# Fitting a Nanobody to Ribonuclease P Protein Component 2

A protein surface that mixes hydrophobic side chains with charges poses a double problem: a binder must cover the former without stranding the latter away from water. Such a site on archaeal ribonuclease P protein component 2 was the target of this nanobody. All structures and binding effects described here were computed, not measured.

Target: MKDKPLPKSLREKKRYIAFQAYGQGIDQKAIGKAIYTSAGRLLGRLEMAKAGISIITFDEKTKKGILRVSTKYADHAKASLLFIQSIDDQETIVHSLVSSGMLKKAKAVLV

Starting nanobody: EVQLVESGGGVVQPGGSLRLSCVASRINYDLVAMAWYRQTPGNQRDWLATITRNGLTDYADSVKGRFTVSRDNAKNTVYLQMNSLRPEDTALYYCRDRLRNYWGQGTLVTVSS

Predicted structure:
């Protein structure tokens, strides 16, 4: 019996979410921790592992960045940005700009 | 240009319940990320709960399990259902559009025995 490739519907697909943060002194480590903490509160440990959230890039001057997430969890990732209240005891607002299956399209809004 | 108007505050006994409402004044106002806060005299506003356009919610640990945020998009309204109220819940309660940074005027909740 030959192994067959997984059907397209079973292969993990990724979304790239471009996002904007507002706040002072936010570096990539801080925004990453805030996103993971917020998503963890929303999803819990098991679903967090499935979501596979990664910070691809973050520009500390513009406070814009890109995260990658499993497509199934893209809406949860967007909501988790909006749930961030503070970073280092300073009020912080984070929201998505665009969601795309193509990294290049997500990067285009980081200008 | 857009006003957020809270209502539903009042005086209740400990253990009681209240439902607060926050109505946006403009038709078709997109309530992307709406939040509730409260403030006691001399203190900063404390975040309580957030609800997104898609109905996902998050709560401060201090109110989780007792307070529920919900929305009615047809009425441009978000709600805060407050159950099992305690004297320490006495505060001025505000709603906020977090994306546009608009605040309501506040509605007073007093919990006293």
């Amino acid at each position: 019996m030959k192994d067959k490739p997984l059907p397209k519907s079973l292969r993990e697909k990724k979304r790239y979410i471009a996002f904007q943060a507002y706040g002072q002194g936010i570096d990539q480590k801080a925004i990453g921790k805030a996103i993971y903490t917020s998503a963890g509160r929303l999803l819990g440990r098991l679903e967090m592992a499935k979501a596979g959230i990664s910070i691809i890039t973050f520009d500390e001057k513009t406070k814009k960045g890109i995260l990658r997430v499993s497509t199934k969890y893209a809406d949860h990732a967007k909501a988790s940005l909006l749930f961030i209240q503070s970073i280092d005891d300073q009020e912080t607002i984070v929201h998505s700009l665009v969601s795309s299956g193509m990294l290049k399209k997500a990067k285009a809004v980081l200008v | 240009e857009v006003q957020l108007v809270e209502s539903g505050g009042g005086v209740v006994q400990p253990g009681g319940s209240l439902r607060l409402s926050c109505v946006a004044s403009r038709i078709n106002y997109d309530l992307v990320a709406m939040a509730w806060y409260r403030q006691t005299p001399g203190n900063q506003r404390d975040w309580l709960a957030t609800i997104t356009r898609n109905g996902l919610t998050d709560y401060a640990d201090s109110v989780k399990g007792r307070f529920t945020v919900s929305r009615d998009n047809a009425k441009n309204t978000v709600y805060l259902q407050m159950n099992s109220l305690r004297p320490e819940d006495t505060a001025l309660y505000y709603c906020r559009d977090r994306l546009r940074n608009y605040w309501g005027q506040g509605t007073l909740v007093t919990v006293s025995s």

Numbering is sequential along each chain, rather than by an antibody scheme. The target presented helical Ala79, Leu82 and Phe83, with Arg41 and Glu91 nearby. The nanobody met them with its binding loops, CDR1 to CDR3, and some framework residues. Each design was made from, and compared with, the best so far, called the template.

## The helical patch and its surroundings

With Thr52Val + Leu56Met in CDR2, predicted affinity was higher, and this design became the template. Val52 kept threonine's contacts with target Leu82 and Phe83 but lost Ala79. Met56 retained target His76, Ala79 and Phe83 and also reached Leu42 and Asp75. Removing a hydroxyl from a hydrophobic patch and adding a flexible side chain could both have contributed.

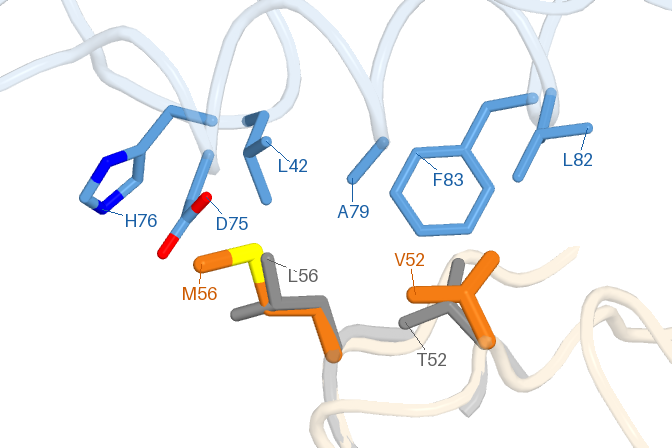
Thr52Val + Leu56Met beside target Leu42, Asp75, His76, Ala79, Leu82 and Phe83, with old side chains gray, new ones orange and target residues blue. Here and below, any dashes link polar atoms that lie close in one sampled model; the text counts only contacts that most of the models share.

Ala33Gln, in CDR1, was predicted to diminish binding sharply. Like alanine, glutamine lay against target Leu82, and it added a hydrogen bond to that residue's backbone. The bond may not have repaid the cost of fitting a long, polar group there.

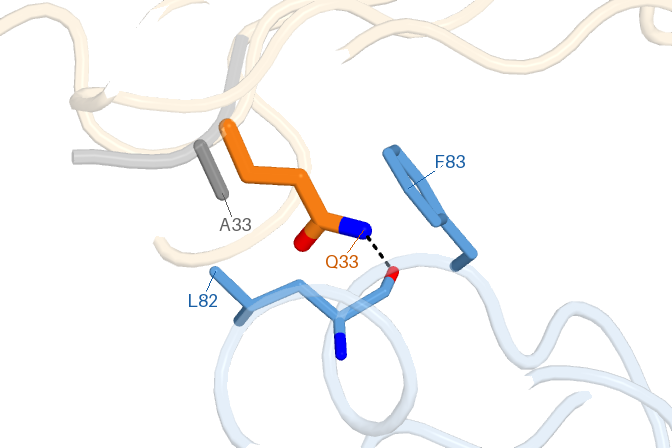
Ala33Gln near target Leu82 and Phe83.

Val32Ile + Arg53Ser was expected to help and was carried forward. Binder position 32, in CDR1, only grazed target Leu82 before and after, while position 53, in CDR2, had no lasting partner in either form. The contacts did not explain the gain.

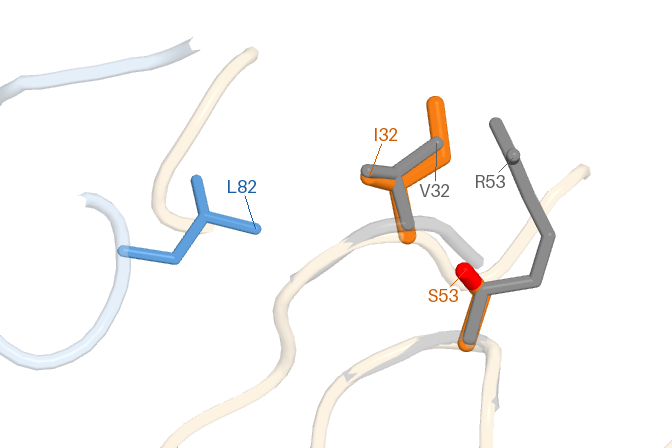
Val32Ile + Arg53Ser, with target Leu82.

The predicted effect of Asp58Met + Leu99Asp was strongly negative, and the complex could not be modelled reliably. In the template, Asp58 of CDR2 formed a salt bridge with target Arg41 and touched Phe83, while Leu99 of CDR3 rested on target Leu82 and His95. Either losing the ion pair or placing a charge beside leucine could have been costly.

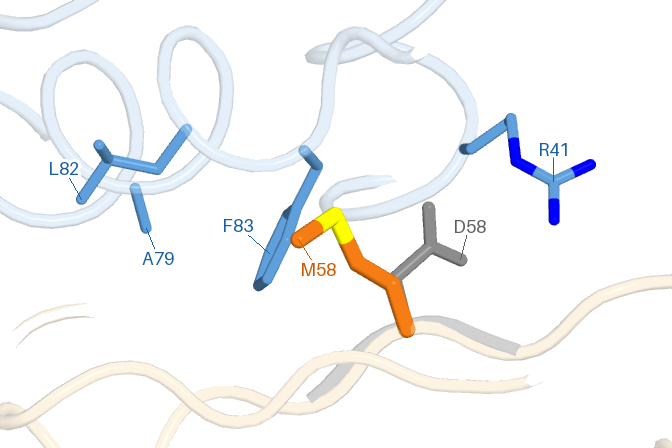
Asp58Met laid onto the template's pose, near target Arg41, Ala79, Leu82 and Phe83.

Restoring the original residues with Val52Thr + Met56Leu made predicted affinity much lower. Thr52 touched target Ala79 instead of Leu82, and Leu56 fell short of target Leu42 and Asp75. This supported the valine and methionine pairing without separating their contributions.

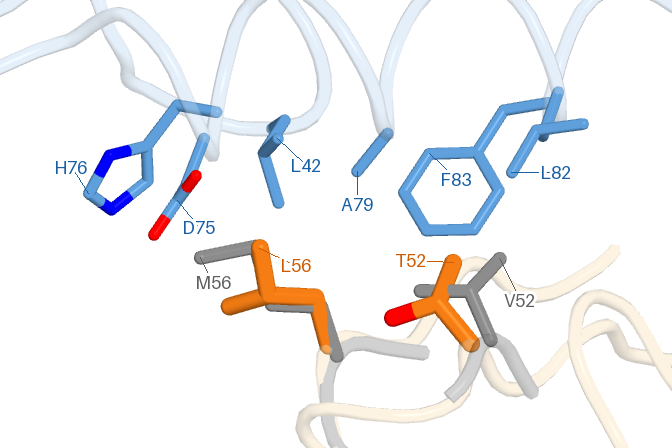
Val52Thr + Met56Leu against target Leu42, Asp75, His76, Ala79, Leu82 and Phe83.

Val52Ala + Asn54Gly was expected to hurt. Ala52 kept target Phe83 but traded Leu82 for Ala79, and Gly54 lost asparagine's faint contact with target Asp75. Thinner packing or a more flexible CDR2 might have been responsible.

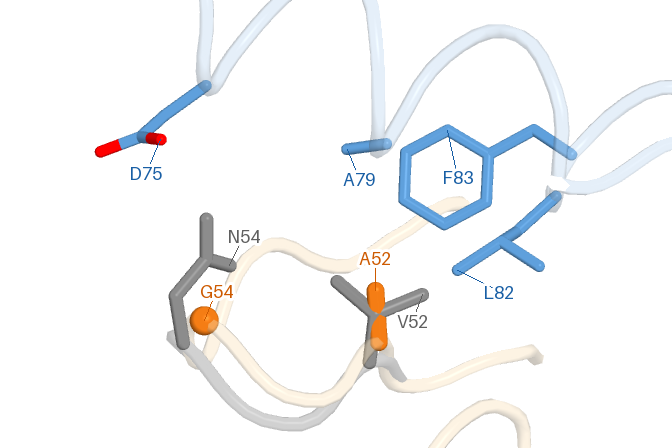
Val52Ala + Asn54Gly near target Asp75, Ala79, Leu82 and Phe83.

## The Leu82 region and the polar borders

For Val52Leu + Arg98Tyr, predicted affinity was far lower, and no dependable binding geometry emerged. The template's Arg98, in CDR3, had donated a hydrogen bond to the backbone of target Ile84. Tyrosine lacks arginine's charge and flexibility, while leucine may have crowded target Leu82 and Phe83, where valine had fitted.

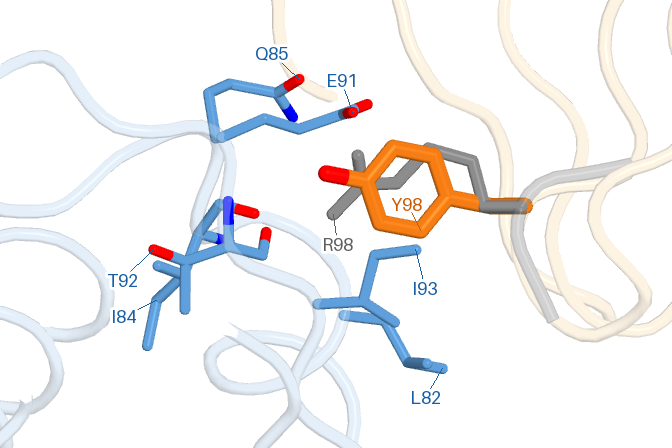
Arg98Tyr superimposed on the template's pose, beside target Ile84, Gln85, Glu91 and Thr92.

Ala33Val was predicted to diminish binding. Valine still touched target Leu82, but binder Leu99 no longer did, although binder Arg98 gained a salt bridge with target Glu91. Together with the glutamine result, this suggested little spare room at position 33, even for a nonpolar group.

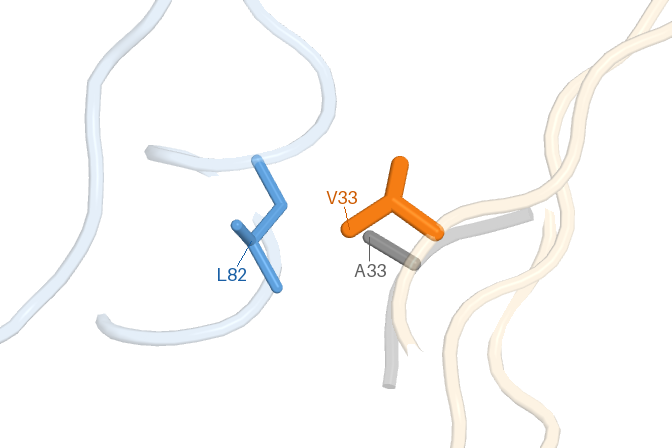
Ala33Val beside target Leu82.

Tyr59Thr, in CDR2, was predicted to boost binding and gave the next template. Both residues hydrogen-bonded to target Arg41 through their backbone, an interaction that needs no particular side chain. Binder Met56 meanwhile lost contact with target Phe83, so the contacts offered no clear reason for the improvement.

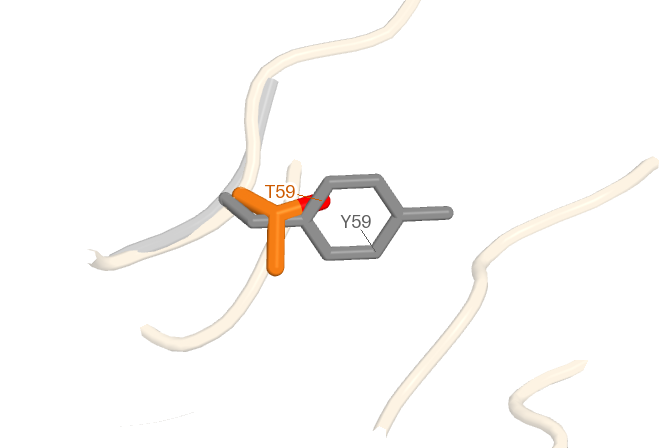
Tyr59Thr, with no target residue close enough to be drawn.

Arg98Gln alone had a strongly negative predicted effect and left the nanobody's placement uncertain. In this template, the arginine formed hydrogen bonds with target Gln85 and the backbones of Ile84 and Thr92, plus a salt bridge with Glu91. Glutamine, shorter and neutral, probably could not sustain that network.

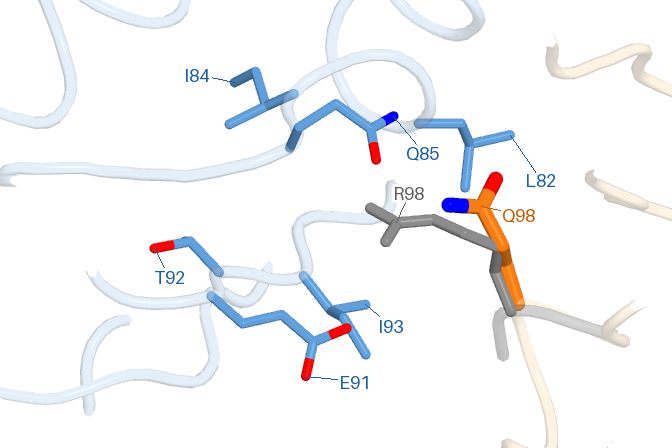
Arg98Gln laid onto the template's pose, among target Ile84, Gln85, Glu91 and Thr92.

Ala33Asn + Thr59Tyr was expected to hurt considerably. Asn33 replaced alanine's packing on target Leu82 with a hydrogen bond to its backbone. Target Arg41 lost its bonds to binder residue 59 and framework Asp61, while binder Met56 shifted from target Asp75 and Ala79 to Leu42 and Phe83. As with glutamine at 33, a new hydrogen bond did not ensure a gain, though the returning tyrosine may have shared the blame.

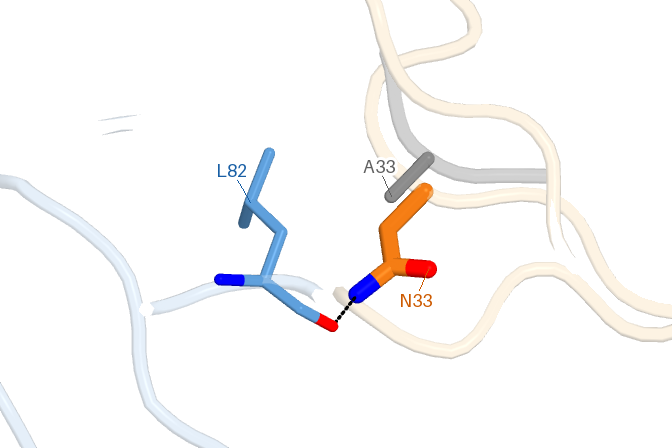
Ala33Asn next to target Leu82.

## CDR2 along the helices

Predicted affinity was much lower with Met56Asn + Asp58Lys, for which no trustworthy complex was obtained. Asparagine offered less reach and nonpolar surface than the methionine that had covered target Asp75, His76 and Ala79. Lysine put a positive charge where aspartate had paired with target Arg41, plausibly turning attraction into repulsion.

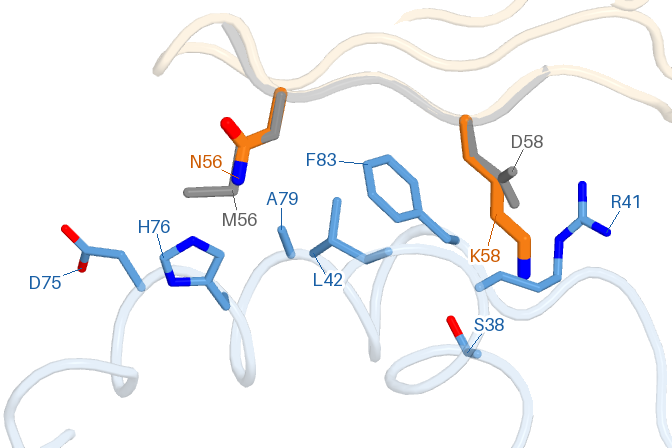
Met56Asn + Asp58Lys placed on the template's pose, near target Arg41, Asp75, His76, Ala79 and Phe83.

Ala33Ser + Asp58Val was predicted to diminish binding greatly, leaving the orientation unresolved. Serine brought a hydroxyl to the position facing target Leu82, and valine could not pair with target Arg41. Every replacement of binder Asp58 fared badly, suggesting that its charge mattered, but each came with a second change.

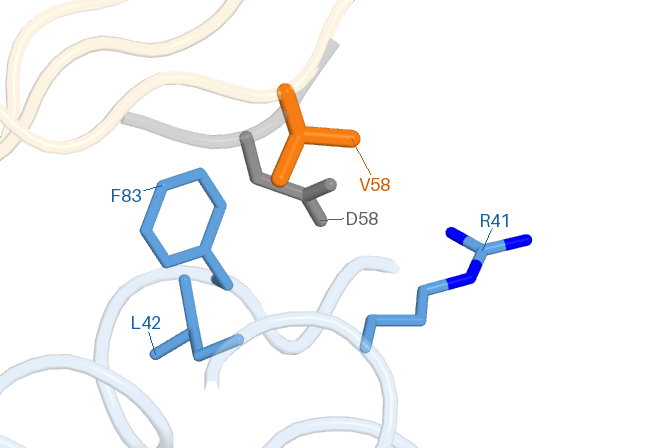
Asp58Val near target Arg41, Leu42 and Phe83.

The predicted effect of Met56Ile + Leu99Ile was markedly negative. Ile56 kept target Ala79 but exchanged Asp75 and His76 for Leu42 and Phe83. Ile99 retained target His95 and lost Leu82. Both positions stayed hydrophobic, so shape was the likelier problem: isoleucine branches close to the backbone and reaches differently.

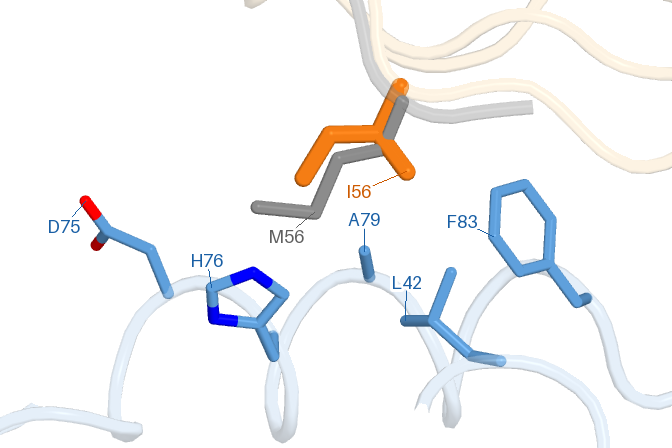
Met56Ile beside target Leu42, Asp75, His76, Ala79 and Phe83.

Val52Phe + Met56Tyr was expected to hurt severely, and the nanobody could not be positioned with confidence. Rigid aromatic rings were probably too bulky for one or both spaces that valine and methionine had filled along the target helix from Asp75 to Phe83.

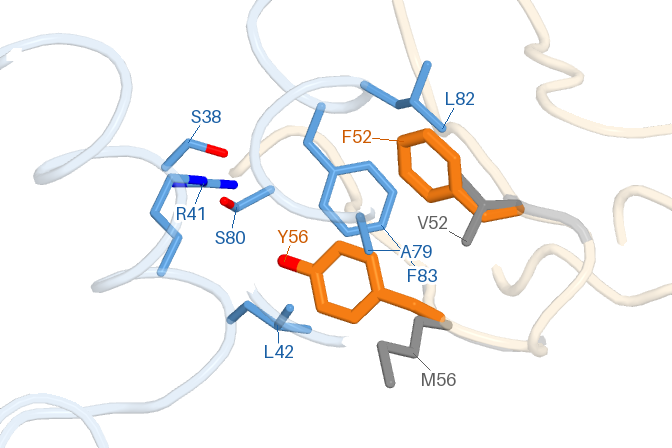
Val52Phe + Met56Tyr overlaid on the template's pose, near target Arg41, Leu42, Ala79, Leu82 and Phe83.

## The CDR3 arginines and their partners

Met56Arg + Arg98Gly made predicted affinity far lower, and the nanobody adopted a different pose. Arg56 lay against target Leu43 and Gly44, away from methionine's old site. Gly98 merely brushed target Ala79, Leu82 and Phe83. Losing the arginine's polar network may have freed the binder to move, although position 56 could also have contributed.

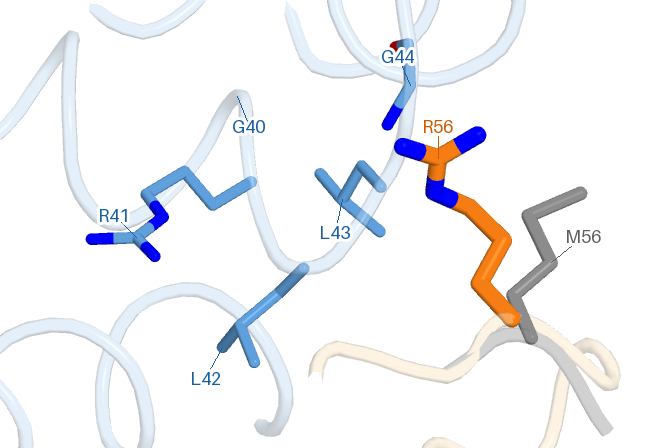
Met56Arg with the template laid onto the new pose, near target Arg41, Leu42, Leu43 and Gly44.

Ile32Tyr + Arg96His was predicted to diminish binding substantially. Tyr32 made fuller contact with target Leu82 than isoleucine had, but binder Leu99 lost its own contact there. His96, in CDR3, gave up arginine's salt bridge with target Glu91 and only grazed Ile93. The added packing apparently did not offset these losses.

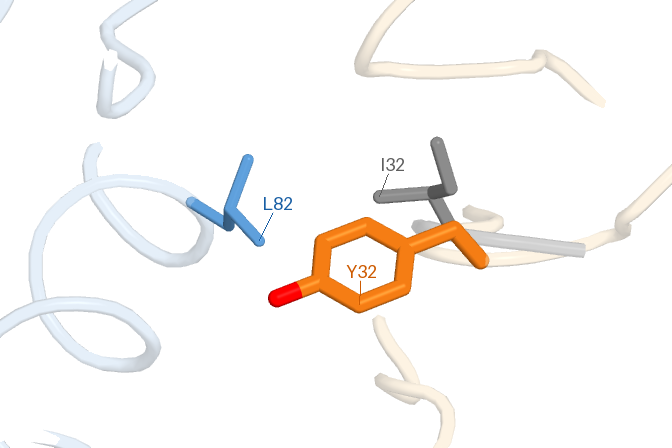
Ile32Tyr beside target Leu82.

## The interface as a whole

The best design carried Val32Ile + Thr52Val + Arg53Ser + Leu56Met + Tyr59Thr. Its predicted affinity was much higher than that of the starting nanobody, and its interface was modelled with confidence.

Final nanobody: EVQLVESGGGVVQPGGSLRLSCVASRINYDLIAMAWYRQTPGNQRDWLATIVSNGMTDTADSVKGRFTVSRDNAKNTVYLQMNSLRPEDTALYYCRDRLRNYWGQGTLVTVSS

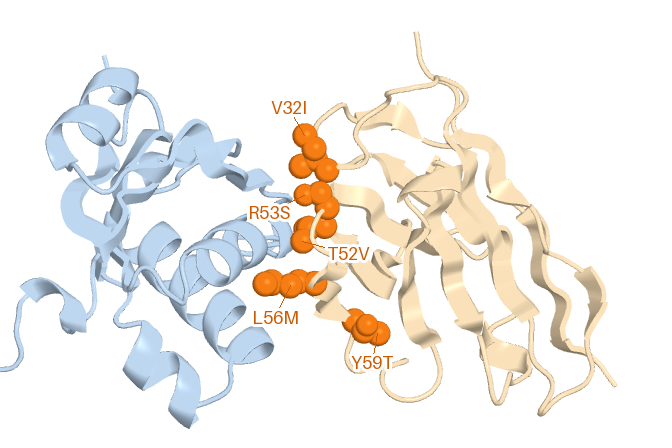
The final complex, with the target pale blue, the binder pale orange and side chains that differ from the start as orange spheres.

Over the target's helical patch, the predictions favored closely fitted nonpolar side chains: binder Ala33 and Leu99 against Leu82, Val52 against Leu82 and Phe83, and flexible Met56 along Asp75, His76 and Ala79. They also favored binder Ile32, Ser53 and Thr59, for reasons the contacts left unclear.

Around that patch, they favored complementary charges. Binder Asp58 and Asp61 met target Arg41, while binder Arg96 and Arg98 met target Glu91. Arg98, which also bonded to the target backbone, had the most direct support, since replacing it alone was very damaging in the models. The changes to avoid were enlarging binder position 33, bringing aromatic bulk to 52 and 56 together, and giving up those charges.